Mutating a minibinder against a Neisseria lipoprotein

The surface this binder covers is a patch of strands, loops and a short stretch of helix, where tyrosines lie among charged and polar side chains. It belongs to the target, a Neisseria protein containing an ABC-type transport auxiliary lipoprotein component domain. The binder is a helical protein of 81 residues. All structures and binding effects described here, however plausible, are computed predictions rather than measurements.

Target sequence: MKKLLLPLAAAFLLAACATPQTNYFTLPDSTFQMPEHTRGKTETALRVVPAEPLNRGGLAYRSDAFRLDYARNHLWAQPLDQAAAARFANEFNRMDTGRYFVPAHQSKAAQSATIYLEAFQGSYLGSTLVEGYIRSDSGSRRFRAETPQQGDGYEAMLESLSQGVSAAAAQIYGR

Starting binder: DPDRKDITDAEADHIVDVVKKQPNPQVFLDTVFENENVDPAIMIRRLVERAGDDRAVIARIAKVAKDYNQELSAQLEALLA

Predicted starting complex, target first:
């Protein structure tokens, strides 16, 4: 027993501590699609400003009623502000009849709207939360979409977040 | 590590309870292992201790623990075989 423990300890030490790999994730449907029919519509530059907790690069997760944690090894593949701007613009452009939205870094329009994104996170409750408000010259409107996650893992969480964006966009348009 | 700590029984029980009850234990456990100032090996042992004989919870812990301590994860999987 003691003789076998020494070789096992040496093998254990030689195995070196494995660190978790860094994984990069995209938000589904975050490639901006310029609308086909823009005649008579006002171009609006769309900016997303994530709250400071969301600017950490990692996927955000609510671990209990009082704690928000960040995945250090599960990161956004692109800046969340840019991914969310494209994702929201795509949703708005499916609904709006008088405007079309273009991510602000791709637009020179005088008209603008800003989404202040306060929550964009998974939760220990088994759902995702997309919460914040949109501000423009015509005023502001809050949204809060809590979307059940269908199954385990990061793919299911990202699909739930993307559905949350769709629900938030519907709320902004009174639907 | 002088800044590392063990978790309390109440903290470990909460984590085990969440793993037991929610459909998405993978993301939750990753945030636990990545954000707690506790050595992963200590965390895994404390969670398994508090899980007791709940083999489904231990299996969920072992699966996620693979990325943080592969040998301890493999030991847990062998015990569950």
């Amino acid at each position: 027993m003691k003789k076998l423990l020494l070789p096992l300890a040496a093998a254990f030490l030689l195995a070196a501590c494995a660190t978790p790999q860094t994984n990069y994730f995209t938000l589904p449907d975050s490639t901006f699609q310029m609308p086909e029919h823009t005649r008579g519509k006002t171009e609006t530059a769309l900016r997303v400003v994530p709250a400071e907790p969301l600017n950490r690069g990692g996927l955000a997760y609510r671990s209990d009623a009082f704690r928000l944690d960040y995945a250090r090894n599960h990161l956004w593949a692109q800046p969340l502000d840019q991914a969310a701007a494209a994702r929201f613009a795509n949703e708005f452009n499916r609904m709006d009849t008088g405007r079309y939205f273009v991510p602000a870094h791709q637009s020179k329009a005088a008209q603008s709207a800003t989404i202040y994104l306060e929550a964009f996170q998974g939760s220990y409750l088994g759902s995702t939360l997309v919460e914040g408000y949109i501000r423009s010259d015509s005023g502001s409107r809050r949204f809060r979409a809590e979307t059940p996650q269908q199954g385990d893992g990061y793919e299911a969480m990202l699909e739930s977040l993307s559905q949350g964006v769709s629900a938030a966009a519907a709320q902004i348009y009174g639907r | 590590d002088p800044d590392r700590k063990d978790i309390t029984d109440a903290e470990a029980d909460h984590i085990v309870d969440v793993v037991k009850k929610q459909p998405n234990p993978q993301v939750f456990l990753d945030t636990v292992f990545e954000n707690e100032n506790v050595d992963p090996a200590i965390m895994i042992r404390r969670l398994v201790e508090r899980a007791g004989d709940d083999r489904a919870v231990i299996a969920r812990i072992a699966k996620v623990a693979k990325d943080y301590n592969q040998e301890l994860s493999a030991q847990l999987e062998a015990l569950l075989a």

The binder meets the target mainly through its second helix and the neighboring loops, with some contact from its first helix. Each trial mutates the baseline, meaning the best design so far, and is compared with it.

Trial 1. F28V yields a binder predicted to grip the target far less firmly than the baseline. In the second helix, F28 rests against the target's Y61, S63 and Y124. With valine, no reliable binding arrangement emerges. A short, branched side chain probably cannot span the space that the ring fills between the two tyrosines.

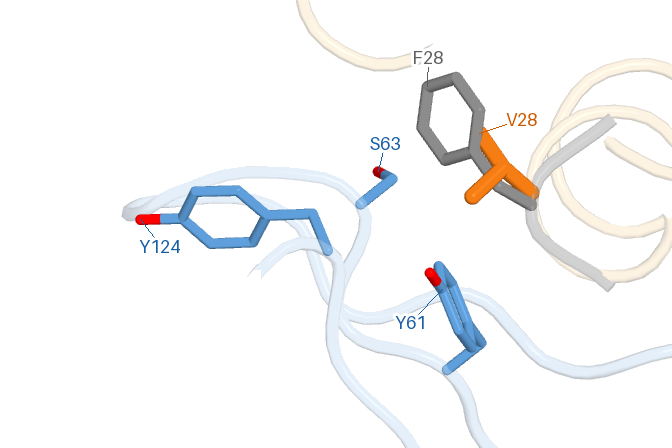
F28V beside target Y61, S63 and Y124, with the old side chain gray, the new one orange and target residues blue. Dashes in these pictures mark polar contacts in a single prediction; the text counts only contacts that most of the models share.

Trial 2. The N35H variant is predicted to be by far the stronger binder. At the end of the second helix, asparagine contacts the target's D69 and hydrogen-bonds to the backbone of its Y70. Histidine keeps both interactions and also reaches target R72. Its ring plausibly adds contact surface while still satisfying the backbone partner, although a few contacts elsewhere are lost. N35H enters the baseline.

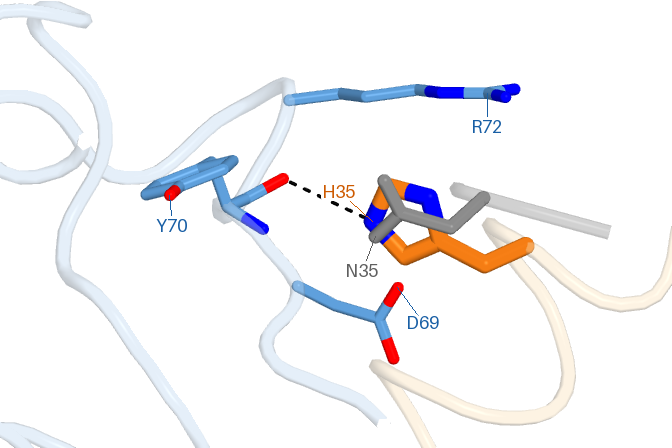
N35H with target D69, Y70 and R72.

Trial 3. Following N24L, predicted affinity decreases sharply. N24, in the loop before the binder's second helix, hydrogen-bonds to the backbone of target G151 and D152. The leucine variant cannot be placed on the target with any certainty. Leucine is similar in size, but its side chain forms no hydrogen bonds, which probably leaves this polar loop poorly matched.

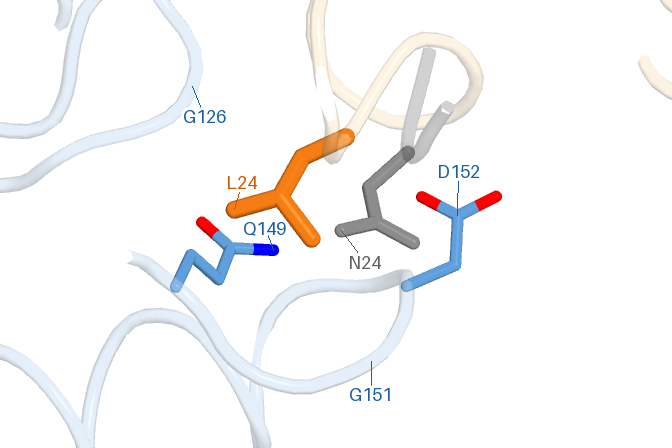
N24L laid onto the earlier design's pose, near target G126, Q149, G151 and D152.

Trial 4. With V27L and E36D, the binder is expected to bind much more weakly. V27, in the second helix, nestles among the target's Y61, G153, Y154 and M157, while the binder's loop residue E36 forms a salt bridge with target R67. The variant has no dependable docked structure. Leucine may crowd the pocket, or the shorter aspartate may fall short of the arginine; the pair cannot tell us which.

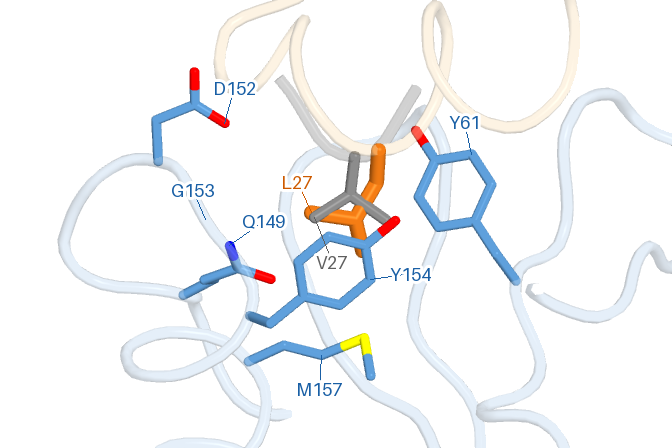
V27L among target Y61, Q149, D152, G153, Y154 and M157.

Trial 5. E11R and F28I together give a far looser predicted grip. The binder's first-helix E11 has no lasting contact, and arginine there brings positive charge close to target R67. Isoleucine at 28 still touches target Y61 and Y124 but loses S63. The binder moves, and its H14 and V18 leave Y124. Both repulsion and the missing ring could contribute.

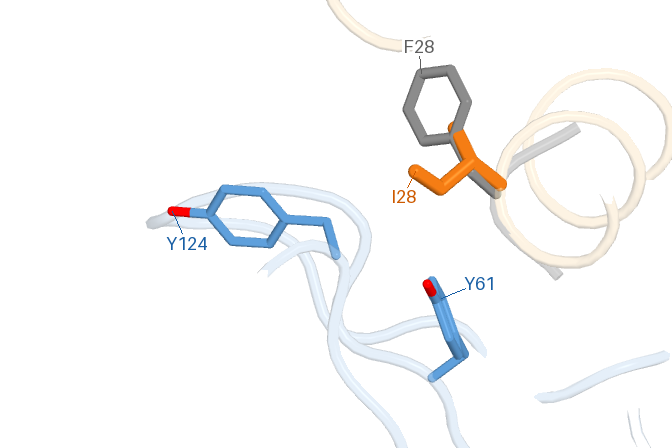
F28I with target Y61 and Y124, the old binder laid onto the new pose.

Trial 6. The E34V variant is much the weaker binder in the prediction. E34, late in the second helix, lies against target R72 and forms hydrogen bonds with it that involve the backbone of each. Valine still touches R72 but loses those bonds, and the binder repositions, again drawing H14 and V18 off target Y124. A short, nonpolar residue that is also unfavorable in helices seems ill suited here.

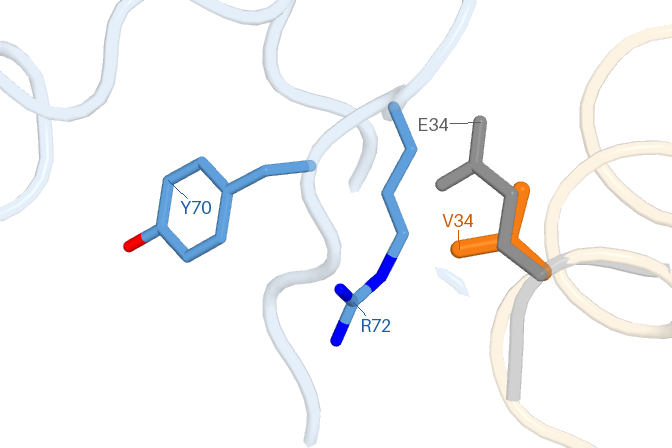
E34V with target Y70 and R72, the old binder laid onto the new pose.

Trial 7. Computed affinity falls steeply following E34L and N37Q. The binder's loop residue N37 only grazes target R72, whereas E34 is hydrogen-bonded to it. No trustworthy complex emerges after the change. Leucine suits helices well, so lost polarity at 34 may explain both this trial and the previous one, though N37Q could share the blame.

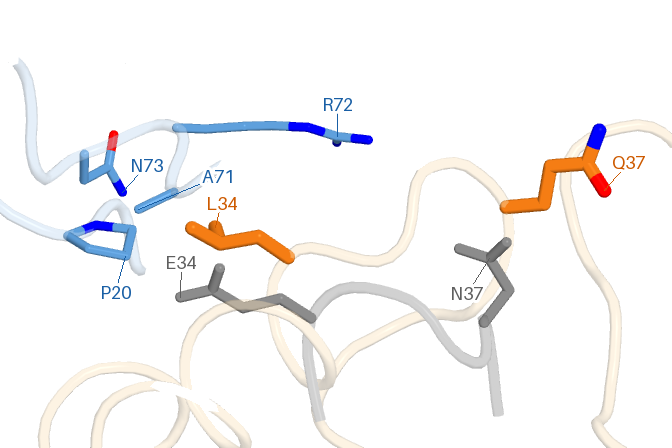
E34L and N37Q near target P20, A71, R72 and N73.

Trial 8. Following E11D and D30Q, the binder is predicted to bind more weakly. Aspartate at 11 gains a salt bridge with target R67. In the second helix, glutamine at 30 stays against target Y154 but loses the hydrogen bond that D30 makes to it, and the binder's E34 loses part of its hold on target R72. These losses may outweigh the new charge pair.

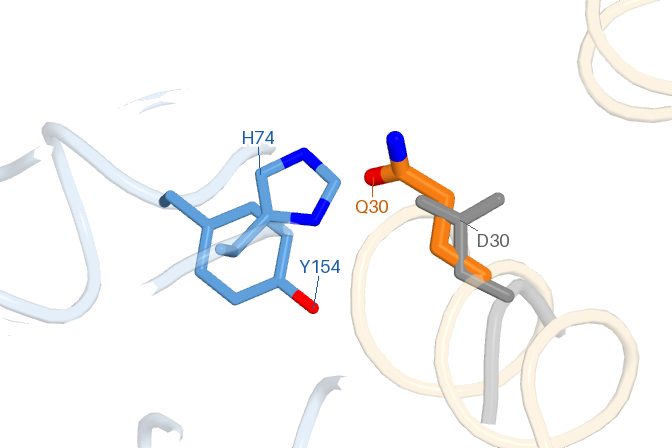
D30Q with target H74 and Y154.

Trial 9. N24S with E34Q yields a binder modelled as gripping less firmly. Serine at 24 still touches target D152 but lacks asparagine's hydrogen bonds to the backbone of that loop. Glutamine at 34 retains glutamate's contacts with target R72. The visible loss is therefore at 24, although removing a negative charge beside an arginine may also matter.

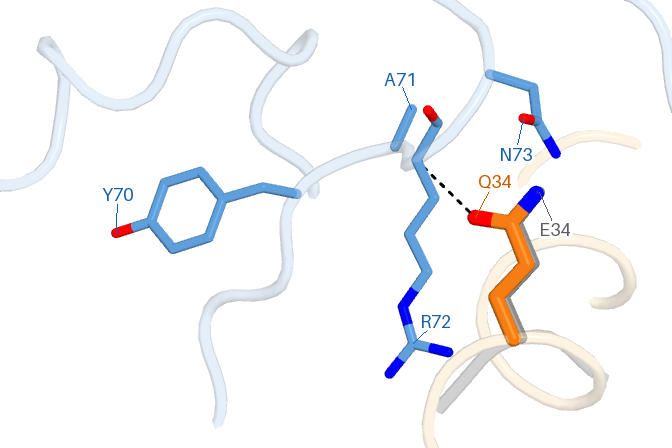
E34Q with target Y70, A71, R72 and N73.

Trial 10. The F28I and E34K variant is expected to be the weaker binder by a wide margin. Its position on the target is unresolved. It gives up the ring that meets target Y61 and Y124, and puts a positive charge where the baseline meets target R72. Either change could be damaging.

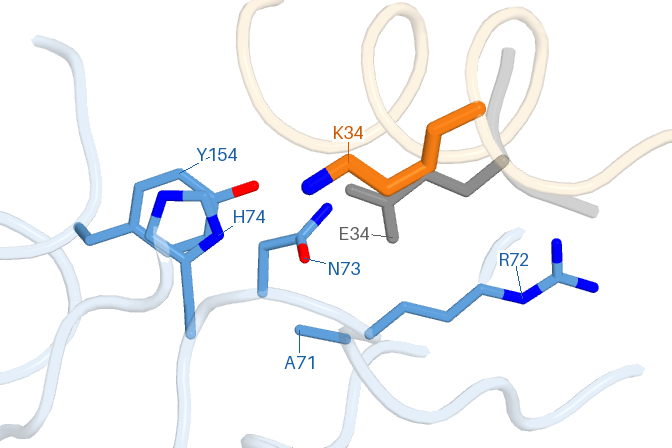
E34K laid onto the earlier design's pose, near target A71, R72, N73, H74 and Y154.

Trial 11. With V18W and N24R, predicted affinity decreases. Tryptophan in the first helix touches target Y124, as valine does. Arginine at 24 hydrogen-bonds to the backbone of target Q149 and G151, rather than G151 and D152. The binder shifts, and its H14 and F28 both lose Y124. The two larger side chains may gain local contact at the expense of the overall fit.

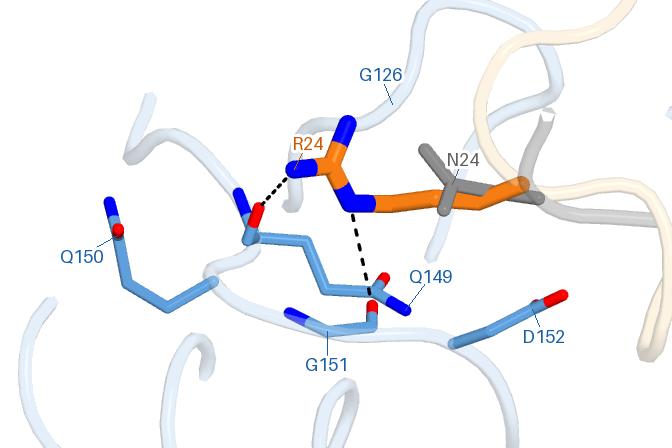
N24R with target G126, Q149, Q150, G151 and D152, the old binder laid onto the new pose.

Trial 12. Following V27A and E34A, the binder is computed to bind far more weakly. No convincing bound arrangement remains. Alanine at 27 would underfill the pocket formed by target Y61, G153, Y154 and M157, and at 34 it removes the polar side chain beside target R72. Their separate costs are unknown.

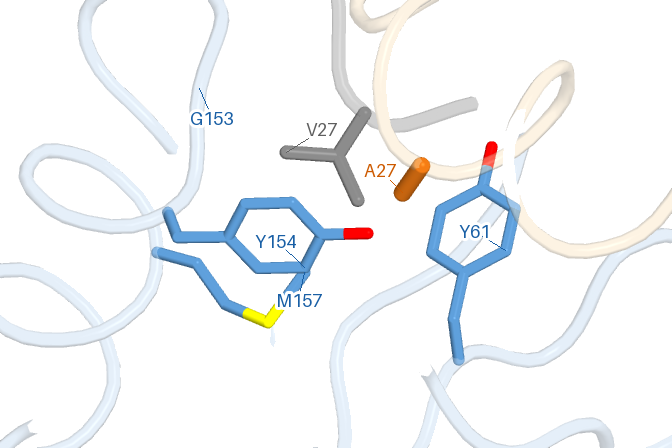
V27A among target Y61, G153, Y154 and M157.

Trial 13. N24D yields a binder with a weaker predicted grip than the baseline. Aspartate keeps only a hydrogen bond from its own backbone to target D152. The binder settles differently, and its Q26 loses target D152 and G153. Although shaped like asparagine, aspartate lacks the amide hydrogen-bond donor and brings negative charge near D152, either of which could explain the decline.

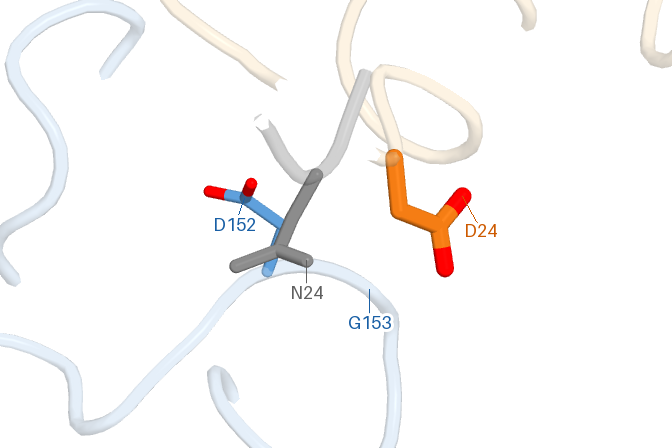
N24D with target D152 and G153, the old binder laid onto the new pose.

Trial 14. The H35A and N37L variant is predicted to be a far weaker binder. Alanine at 35 loses target D69 and the hydrogen bond to Y70, and merely brushes R72. Leucine at 37 makes no persistent contact, and the binder slides, taking H14 and V18 away from target Y124. Given trial 2, losing the histidine is the likelier cause, though it is not isolated here.

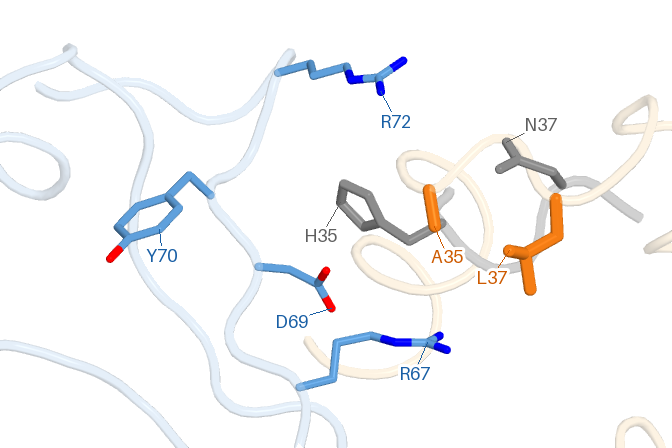
H35A and N37L near target R67, D69, Y70 and R72.

Trial 15. Following Q26A and E49K, predicted affinity increases. Near the start of the second helix, alanine gives up glutamine's contact with target G153 but keeps the bond to D152, which comes from the binder's backbone. Position 49, in the third helix, has no regular target contact before or after. The binder's E34 gains a hydrogen bond to the backbone of target N73. These contacts do not clearly explain the gain, though alanine's preference for helices or the added positive charge might help. Both mutations join the baseline.

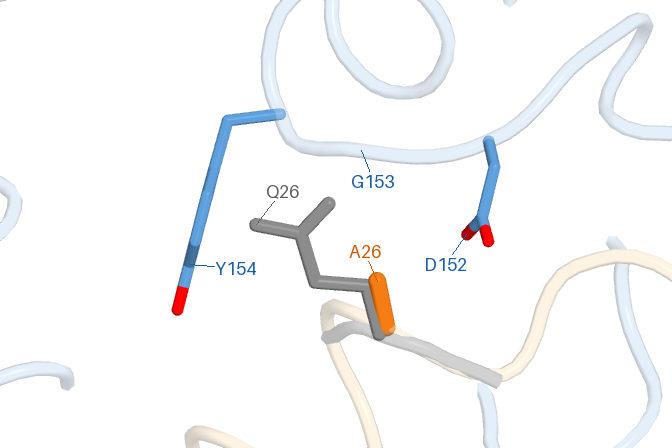
Q26A with target D152, G153 and Y154.

Trial 16. With P25S and T31F, the binder is expected to bind more strongly. The loop proline only skims target D152, whereas serine hydrogen-bonds to it through the backbone, plausibly using the NH that proline lacks. In the second helix, phenylalanine at 31 keeps threonine's contacts with target Y61 and D69 and adds Y70, A71 and Y154, apparently filling spare room. The binder's K63 also gains a salt bridge with D152, while a few other contacts lapse. Neither mutation is tested alone, and both are kept.

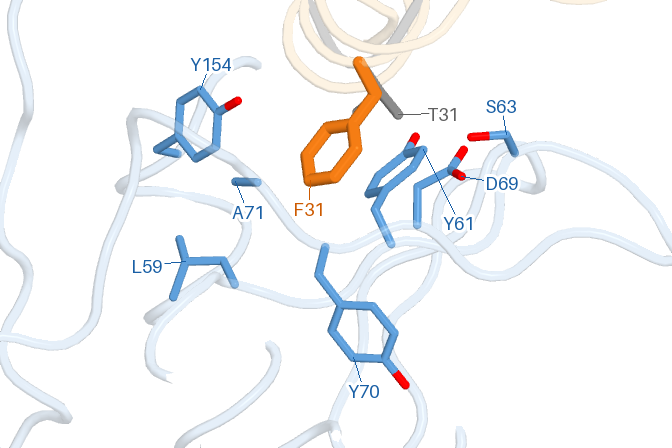
T31F among target L59, Y61, S63, D69, Y70, A71 and Y154.

The best design overall is that of trial 16, carrying P25S, Q26A, T31F, N35H and E49K. It is predicted to bind far more strongly than the starting design, and its interface is modelled with confidence.

Final binder: DPDRKDITDAEADHIVDVVKKQPNSAVFLDFVFEHENVDPAIMIRRLVKRAGDDRAVIARIAKVAKDYNQELSAQLEALLA

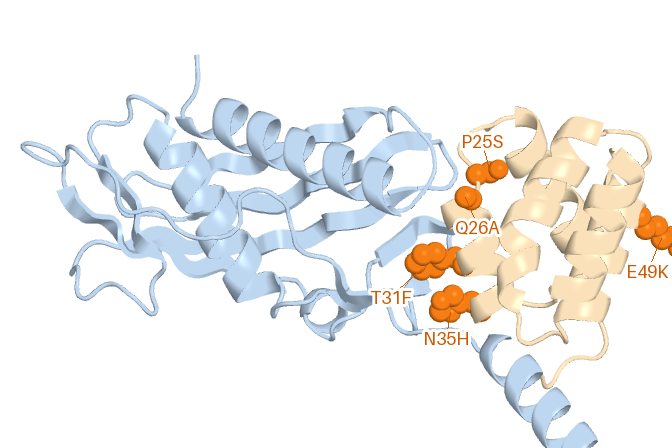
The final complex, with the target pale blue, the binder pale orange and side chains that differ from the start shown as orange spheres.

For this target, the predictions favor a hydrophobic center on the binder's second helix: valine at 27 and phenylalanine at 28 and 31, set against target Y61, Y124 and Y154. The binder's H14 and V18 cover Y124 too, and several variants with weaker predicted binding lose these contacts.

Around that center, the predictions favor well-matched polar groups. At one edge, the binder's N24 bonds to the backbone of target G151, while the backbone at 25 and 26 and the side chain of K63 engage target D152. Toward the other edge, the binder's D30 bonds to target H74 and Y154, E34 to R72 and N73, H35 to the Y70 backbone, and E36 to R67.

The clearest changes to avoid, each tested alone, are valine at 28 or 34 and leucine or aspartate at 24. On the less certain evidence of paired mutations, the predictions also discourage resizing V27, replacing D30, trimming H35, and placing positive charge next to the target's R67 or R72.